Tuning a minibinder against a Halobacillus copper-binding protein

The target is a four-helix bundle copper-binding protein from Halobacillus: MSVCDPKILVERTNLLKECADAYAYAVEVVSKNSVMAEDISRSCAEVCYQSAEECLSLDHDALAEELYNMCYQYAVLCEKIIGNNKPAYEKAQLKESS

The starting design is a 77-residue minibinder: PSFEEILKEYKKKLEKAKSYEEQIEIAKEAIKLLSDENKRKAKKGDKEAELMLKALVQIMKINPQLMLIVLRHMVKQ

Computed backbone of the complex, before any changes:
């Protein structure tokens, strides 16, 4: 399968563009301290994960793998916005009387 | 110059490049020229050129690393 096929190139670059746009939106929403920031960022991460899987659902080639990795990186960036300080928070919540 | 002529010229330029930064600049130049050629063909009703133009425009908007990745795959064909 040729990586110069414009139909394949359009489909795959659209997937990456969706990831880039989703991440940019999540960053903007978080920077404005929106009450919806966490929910929006989680949804943006889901978009990026789905786009990454779509990159691999077509024919496997070197371009598809590189686009998959780029989409996956956007998903991870979206998740970083949600935060990962759960050990301290989780410990406080698990403190209950027995 | 034609799409194929651009690829042939830029394959040679990539082979001569001595740094990643030089490869990136070569890719920016190549993708722009390929975009312009497909735009010219799309104005004449070439549907494949129209699709390629859409892809190249999106690639230019995303990041230069993608431009290099795409160019390298195109010149291998």
């Amino acid at each position: 399968m040729s990586v110069c096929d414009p139909k394949i190139l359009v489909e795959r670059t659209n997937l990456l563009k969706e990831c880039a746009d989703a991440y940019a939106y999540a960053v903007e929403v978080v920077s404005k301290n929106s009450v919806m920031a966490e929910d929006i960022s989680r949804s943006c991460a889901e978009v990026c994960y789905q786009s990454a899987e779509e990159c691999l659902s077509l024919d496997h080639d070197a371009l598809a793998e590189e686009l998959y990795n780029m989409c996956y990186q956007y998903a991870v960036l979206c998740e970083k916005i949600i935060g990962n300080n759960k050990p301290a928070y989780e410990k406080a919540q698990l403190k209950e009387s027995s | 110059p034609s799409f194929e002529e651009i690829l042939k010229e830029y394959k040679k330029k990539l082979e001569k490049a001595k740094s990643y930064e030089e490869q990136i600049e070569i890719a920016k130049e190549a993708i722009k020229l390929l975009s312009d050629e497909n735009k010219r063909k799309a104005k004449k009703g070439d549907k494949e050129a129209e699709l390629m133009l859409k892809a190249l425009v999106q690639i230019m908007k995303i990041n230069p690393q993608l431009m290099l990745i795409v160019l390298r795959h195109m010149v291998k064909q």

The binder lays its third and fourth helices across a mostly helical site. Helix 3 follows the target from P6 to K17, over nonpolar L9 and V10 and polar T13 and N14. Helix 4 reaches the target's stretch from A62 to M70 and its N-terminal loop. Nothing here has been measured; the structures and the binding outcomes are all predictions. Each mutant is made from, and compared with, the best design so far.

We begin with I62V in helix 3, where the isoleucine rests against the target's L16 and K17. The mutation is predicted to be about neutral for binding. Valine keeps both contacts, while the binder's Q58 loses its hydrogen bond to target N14. The starting design stays.

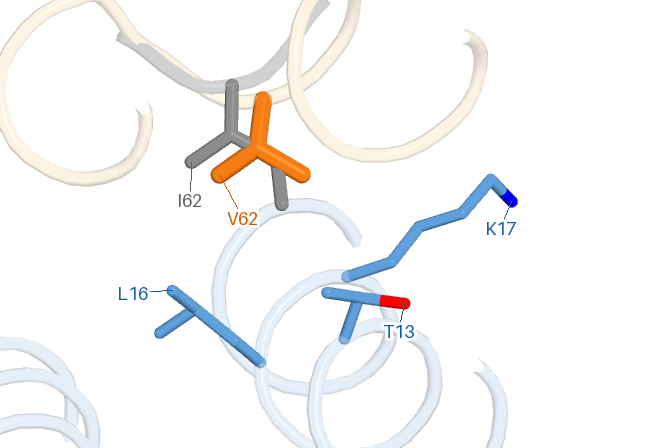
I62V near target T13, L16 and K17, with the old side chain in gray, the new one in orange and target residues in blue. Dashes in these pictures mark polar contacts in a single prediction; only those that persist from model to model count as bonds in the text.

V70S replaces a helix 4 valine that touches target L9. The binder is expected to lose affinity. The mutant cannot be placed reliably, but a small hydroxyl side chain is probably a poor partner for leucine.

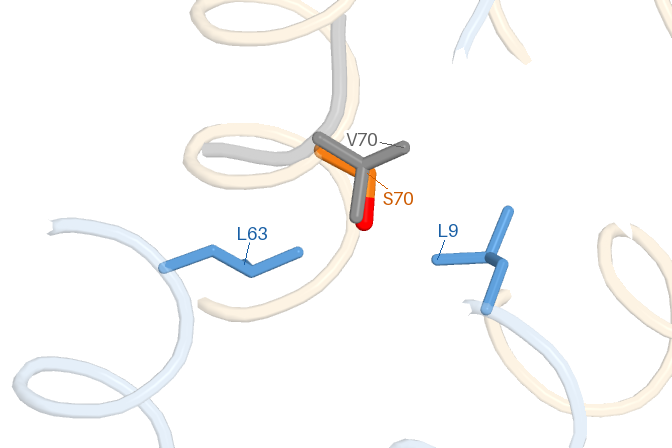
V70S with target L9 and L63.

L51M changes a helix 3 leucine lying against target P6 and K7. With methionine there, computed affinity is essentially unchanged, and leucine stays. The new contacts are uncertain, though one sizeable nonpolar side chain may simply stand in for another.

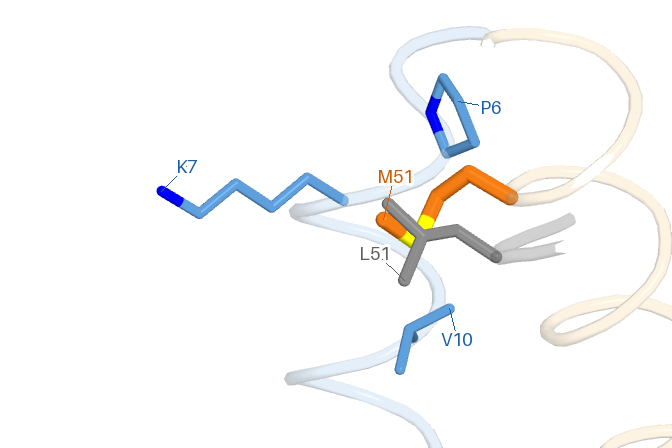
L51M beside target P6, K7 and V10.

Q58N+Q77E alters two glutamines. Q58, in helix 3, hydrogen bonds to target N14 and touches K17, while Q77, at the binder's tail, lies against target V3 and C4. This mutant is predicted to bind far better and becomes the best design so far. N58 sits against target T13 and hydrogen bonds to both T13 and N14. E77 only grazes target S2, and the binder's H73 loses touch with V3. The shorter amide seems well matched to the polar pair, but this mutant alone cannot divide the credit.

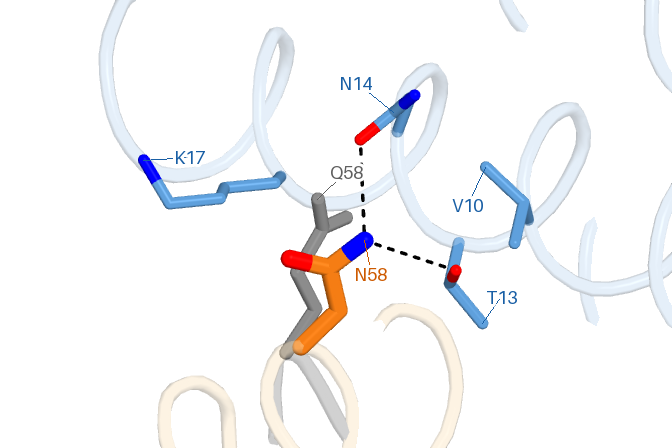
Q58N among target V10, T13, N14 and K17.

A55L enlarges a helix 3 alanine that faces target L9 and V10. Modelled binding is severely impaired. No dependable structure emerges, but the helices probably approach too closely here to admit a leucine.

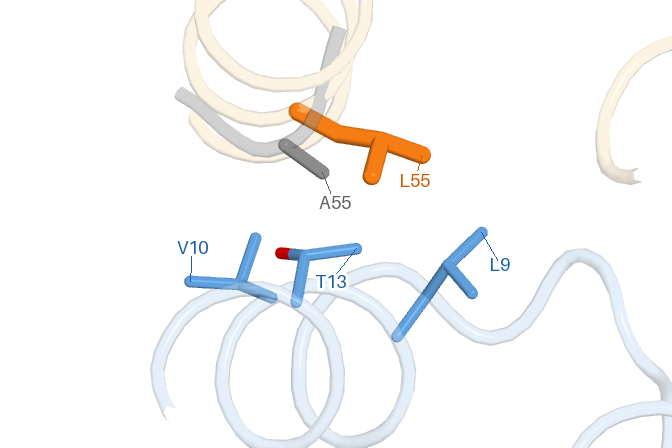
A55L facing target L9, V10 and T13.

L51A trims the leucine that covers target P6 and K7. The mutation is predicted to be highly detrimental to binding. The mutant's placement is uncertain, but since methionine was tolerated earlier, alanine likely lacks the nonpolar reach this position needs.

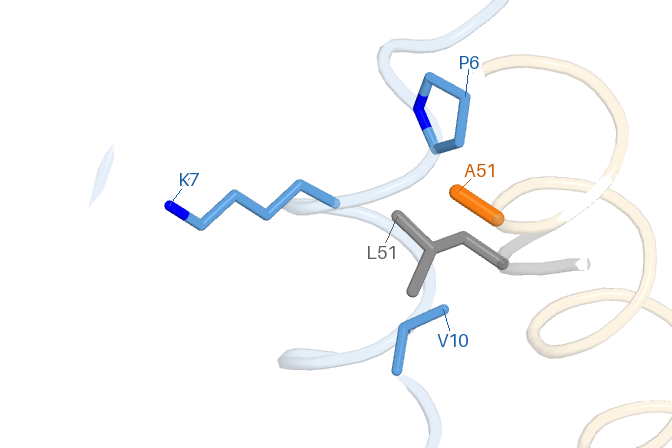
L51A with target P6, K7 and V10.

I62V now returns alongside N58 and E77, again shortening the isoleucine on target L16 and K17. The binder shows a large gain in computed affinity, and the mutation is carried forward. Valine holds the same partners, and new contacts appear elsewhere: binder M52 meets target L9, binder K61 meets target K17, and binder N63 hydrogen bonds to target Y74. Perhaps the helix settles better once positions 58 and 62 are both shorter. A mutation that is neutral in one background can matter greatly in another.

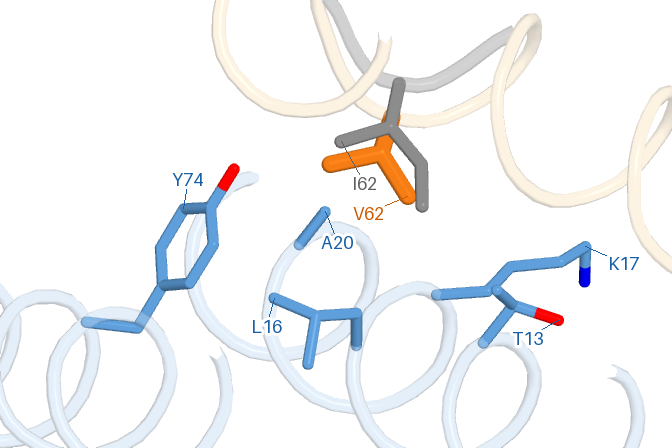
I62V with target T13, L16, K17, A20 and Y74.

A55E puts a charged side chain in place of the alanine on target L9 and V10. With it, predicted affinity is far lower. The binder shifts, and E55 lands on target P6 and K7. Some new contacts form, but binder E48, L51 and M52 lose their hold on target P6, K7 and L9, respectively. As with leucine, size is a likely problem, compounded here by the cost of burying a charge.

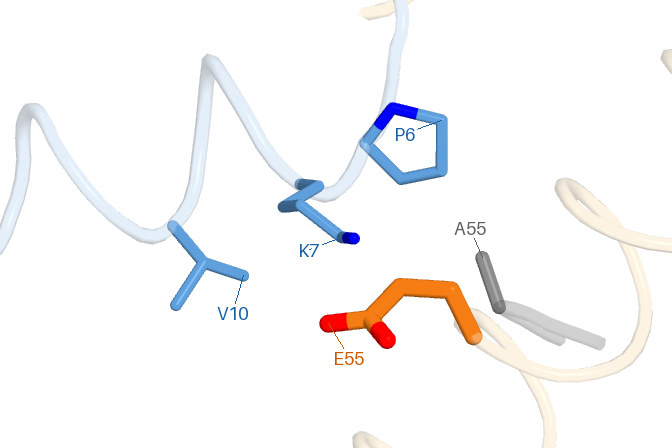
A55E near target P6, K7 and V10, with the old binder laid onto the new pose.

N58Q restores glutamine where asparagine hydrogen bonds to target T13 and N14. This binder is expected to bind far worse. Q58 bonds to T13 and the backbone of target V10 but merely touches N14 and K17, and binder K61 loses its contact with K17. This isolates position 58: in this background asparagine matters, probably because its length places the amide neatly between T13 and N14.

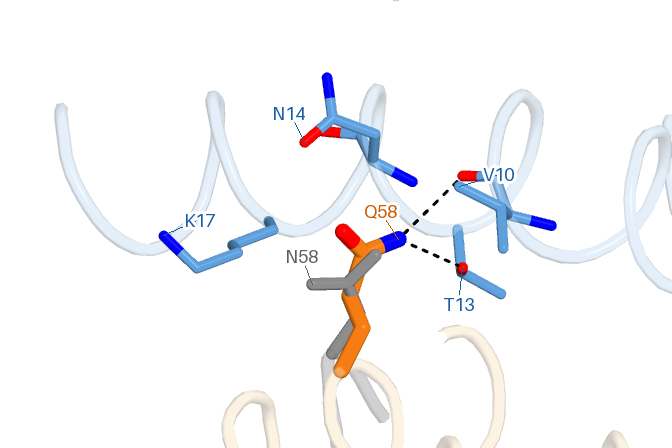
N58Q among target V10, T13, N14 and K17.

L66Y swaps the helix 4 leucine that sits on target L16 and M70. Predicted binding is badly impaired. Tyrosine reaches the same residues, yet the hydrogen bonds from binder N63 to target Y74 and from binder H73 to target E66 disappear. The larger ring may nudge its neighbours out of position.

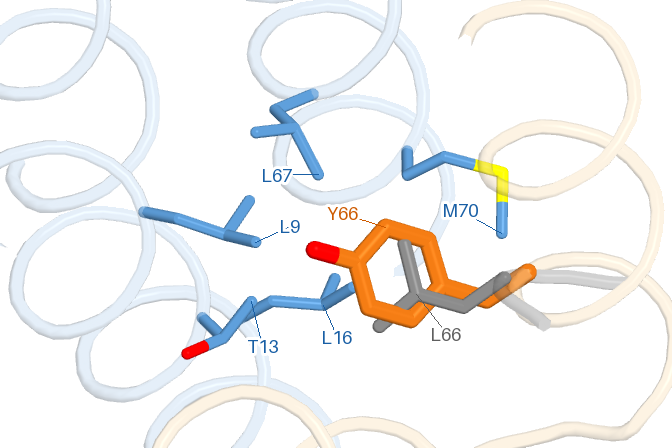
L66Y with target L9, T13, L16, L67 and M70.

N58Y+I69T replaces both the asparagine bonded to target T13 and N14 and a helix 4 isoleucine lying on target E66 and M70. The pair is predicted to be very harmful to binding, and there is no trustworthy structure to inspect. Tyrosine may crowd the polar patch and threonine may give up nonpolar contact, but their effects cannot be separated.

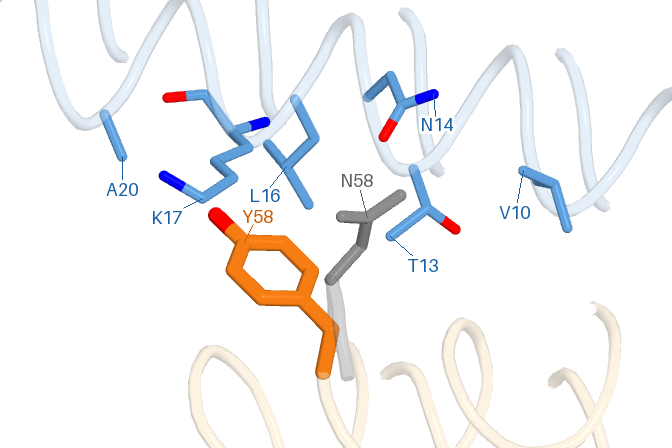
N58Y near target V10, T13, N14, L16, K17 and A20.

H73F changes a helix 4 histidine that touches target A62 and L63 and hydrogen bonds to E66. The binder shows a large loss in modelled affinity. Phenylalanine lies against target C4 and L63 and has no ring nitrogen to bond with E66, which suggests that histidine's polarity counts here.

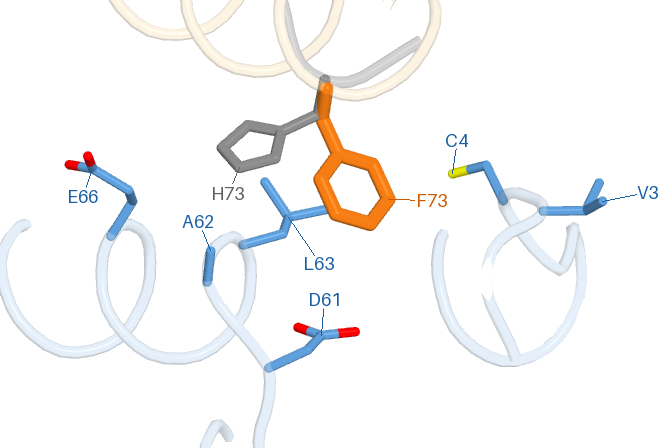
H73F with target V3, C4, D61, A62, L63 and E66.

E48K reverses the charge of a helix 3 residue touching target P6. Once lysine is in, predicted affinity is higher, making this the best design so far. K48 also touches P6, so the contacts do not explain the gain. A longer-range attraction to the target, which is acidic overall, is one possibility.

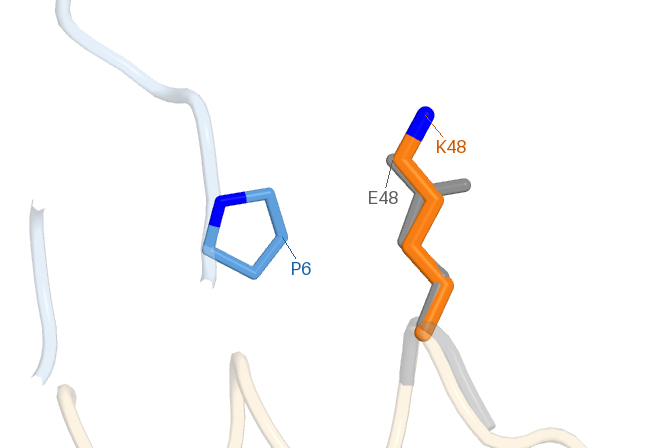
E48K beside target P6.

N58Q+V62I restores two starting residues, where N58 bonds to target T13 and N14 and V62 now touches target L16, K17 and A20. The mutant is predicted to bind far worse. Q58 still bonds to both partners, but I62 misses A20, and binder K54 and K61 come away from target V10 and K17, although other contacts form. Hydrogen bonds alone seem insufficient; the fit of the shorter side chains probably matters too.

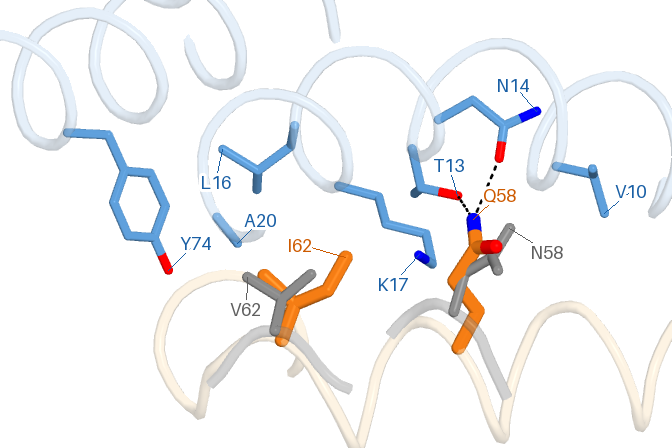
N58Q+V62I with target V10, T13, N14, L16, K17, A20 and Y74.

K54Y replaces a helix 3 lysine that leans on target V10. Computed binding is sharply weakened. Tyrosine still touches V10, while binder N58 loses its snug contact with target T13. The stiff ring may disturb the next helical turn, though so small a contact change hardly explains so large a drop.

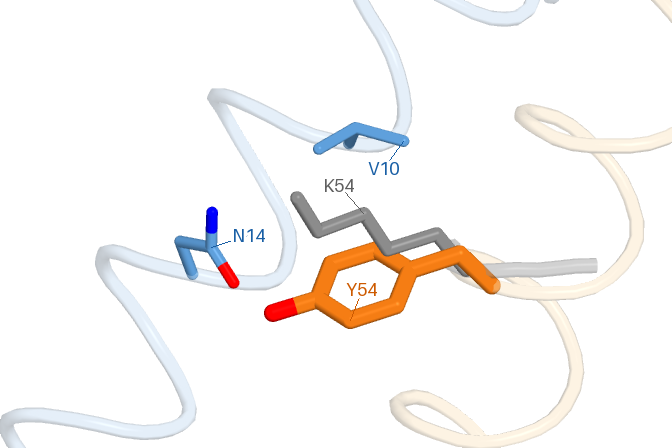
K54Y near target V10 and N14.

L66P puts proline in place of the leucine on target L16 and M70. The mutation is expected to be strongly detrimental to binding. Proline keeps both partners, but binder E77 loses its hydrogen bond and contact with target S2. Proline may distort helix 4, and, as with tyrosine, touching the same residues apparently does not reproduce leucine's fit.

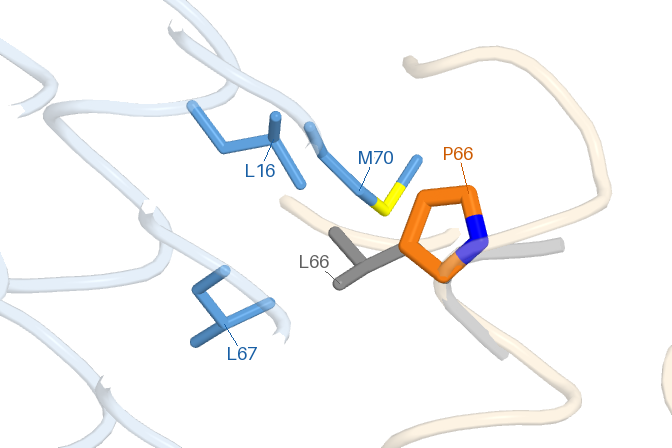
L66P with target L16, L67 and M70.

The best design overall carries E48K+Q58N+I62V+Q77E. It is predicted to bind far better than the start, and its interface is modelled with confidence.

Its sequence is: PSFEEILKEYKKKLEKAKSYEEQIEIAKEAIKLLSDENKRKAKKGDKKAELMLKALVNIMKVNPQLMLIVLRHMVKE

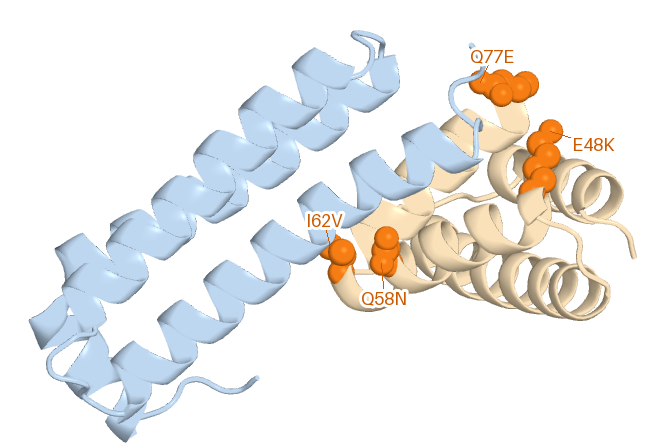
The final complex, with the target in pale blue, the binder in pale orange and the side chains that differ from the start as orange spheres.

So what does this target want? Along binder helix 3, the predictions favor a close fit made by short side chains: alanine at 55 against target L9 and V10, asparagine at 58 bonding to T13 and N14, and, in that setting, valine at 62 on L16, K17 and A20. Binder position 51 does best with a larger nonpolar residue, leucine or methionine, over target P6 and K7. Lysine is preferred to glutamate at 48 and to tyrosine at 54.

Along helix 4, they favor leucine at 66 on target L16 and M70, nonpolar valine at 70 on target L9, and histidine at 73 bonding to target E66. The binder's E77 hydrogen bonds to the target's N-terminal loop, though its own contribution is untested. The predictions argue against bulk or charge at 55, longer side chains at 58, trimming 51, a small polar residue at 70, tyrosine or proline at 66, and a ring that cannot hydrogen bond at 73.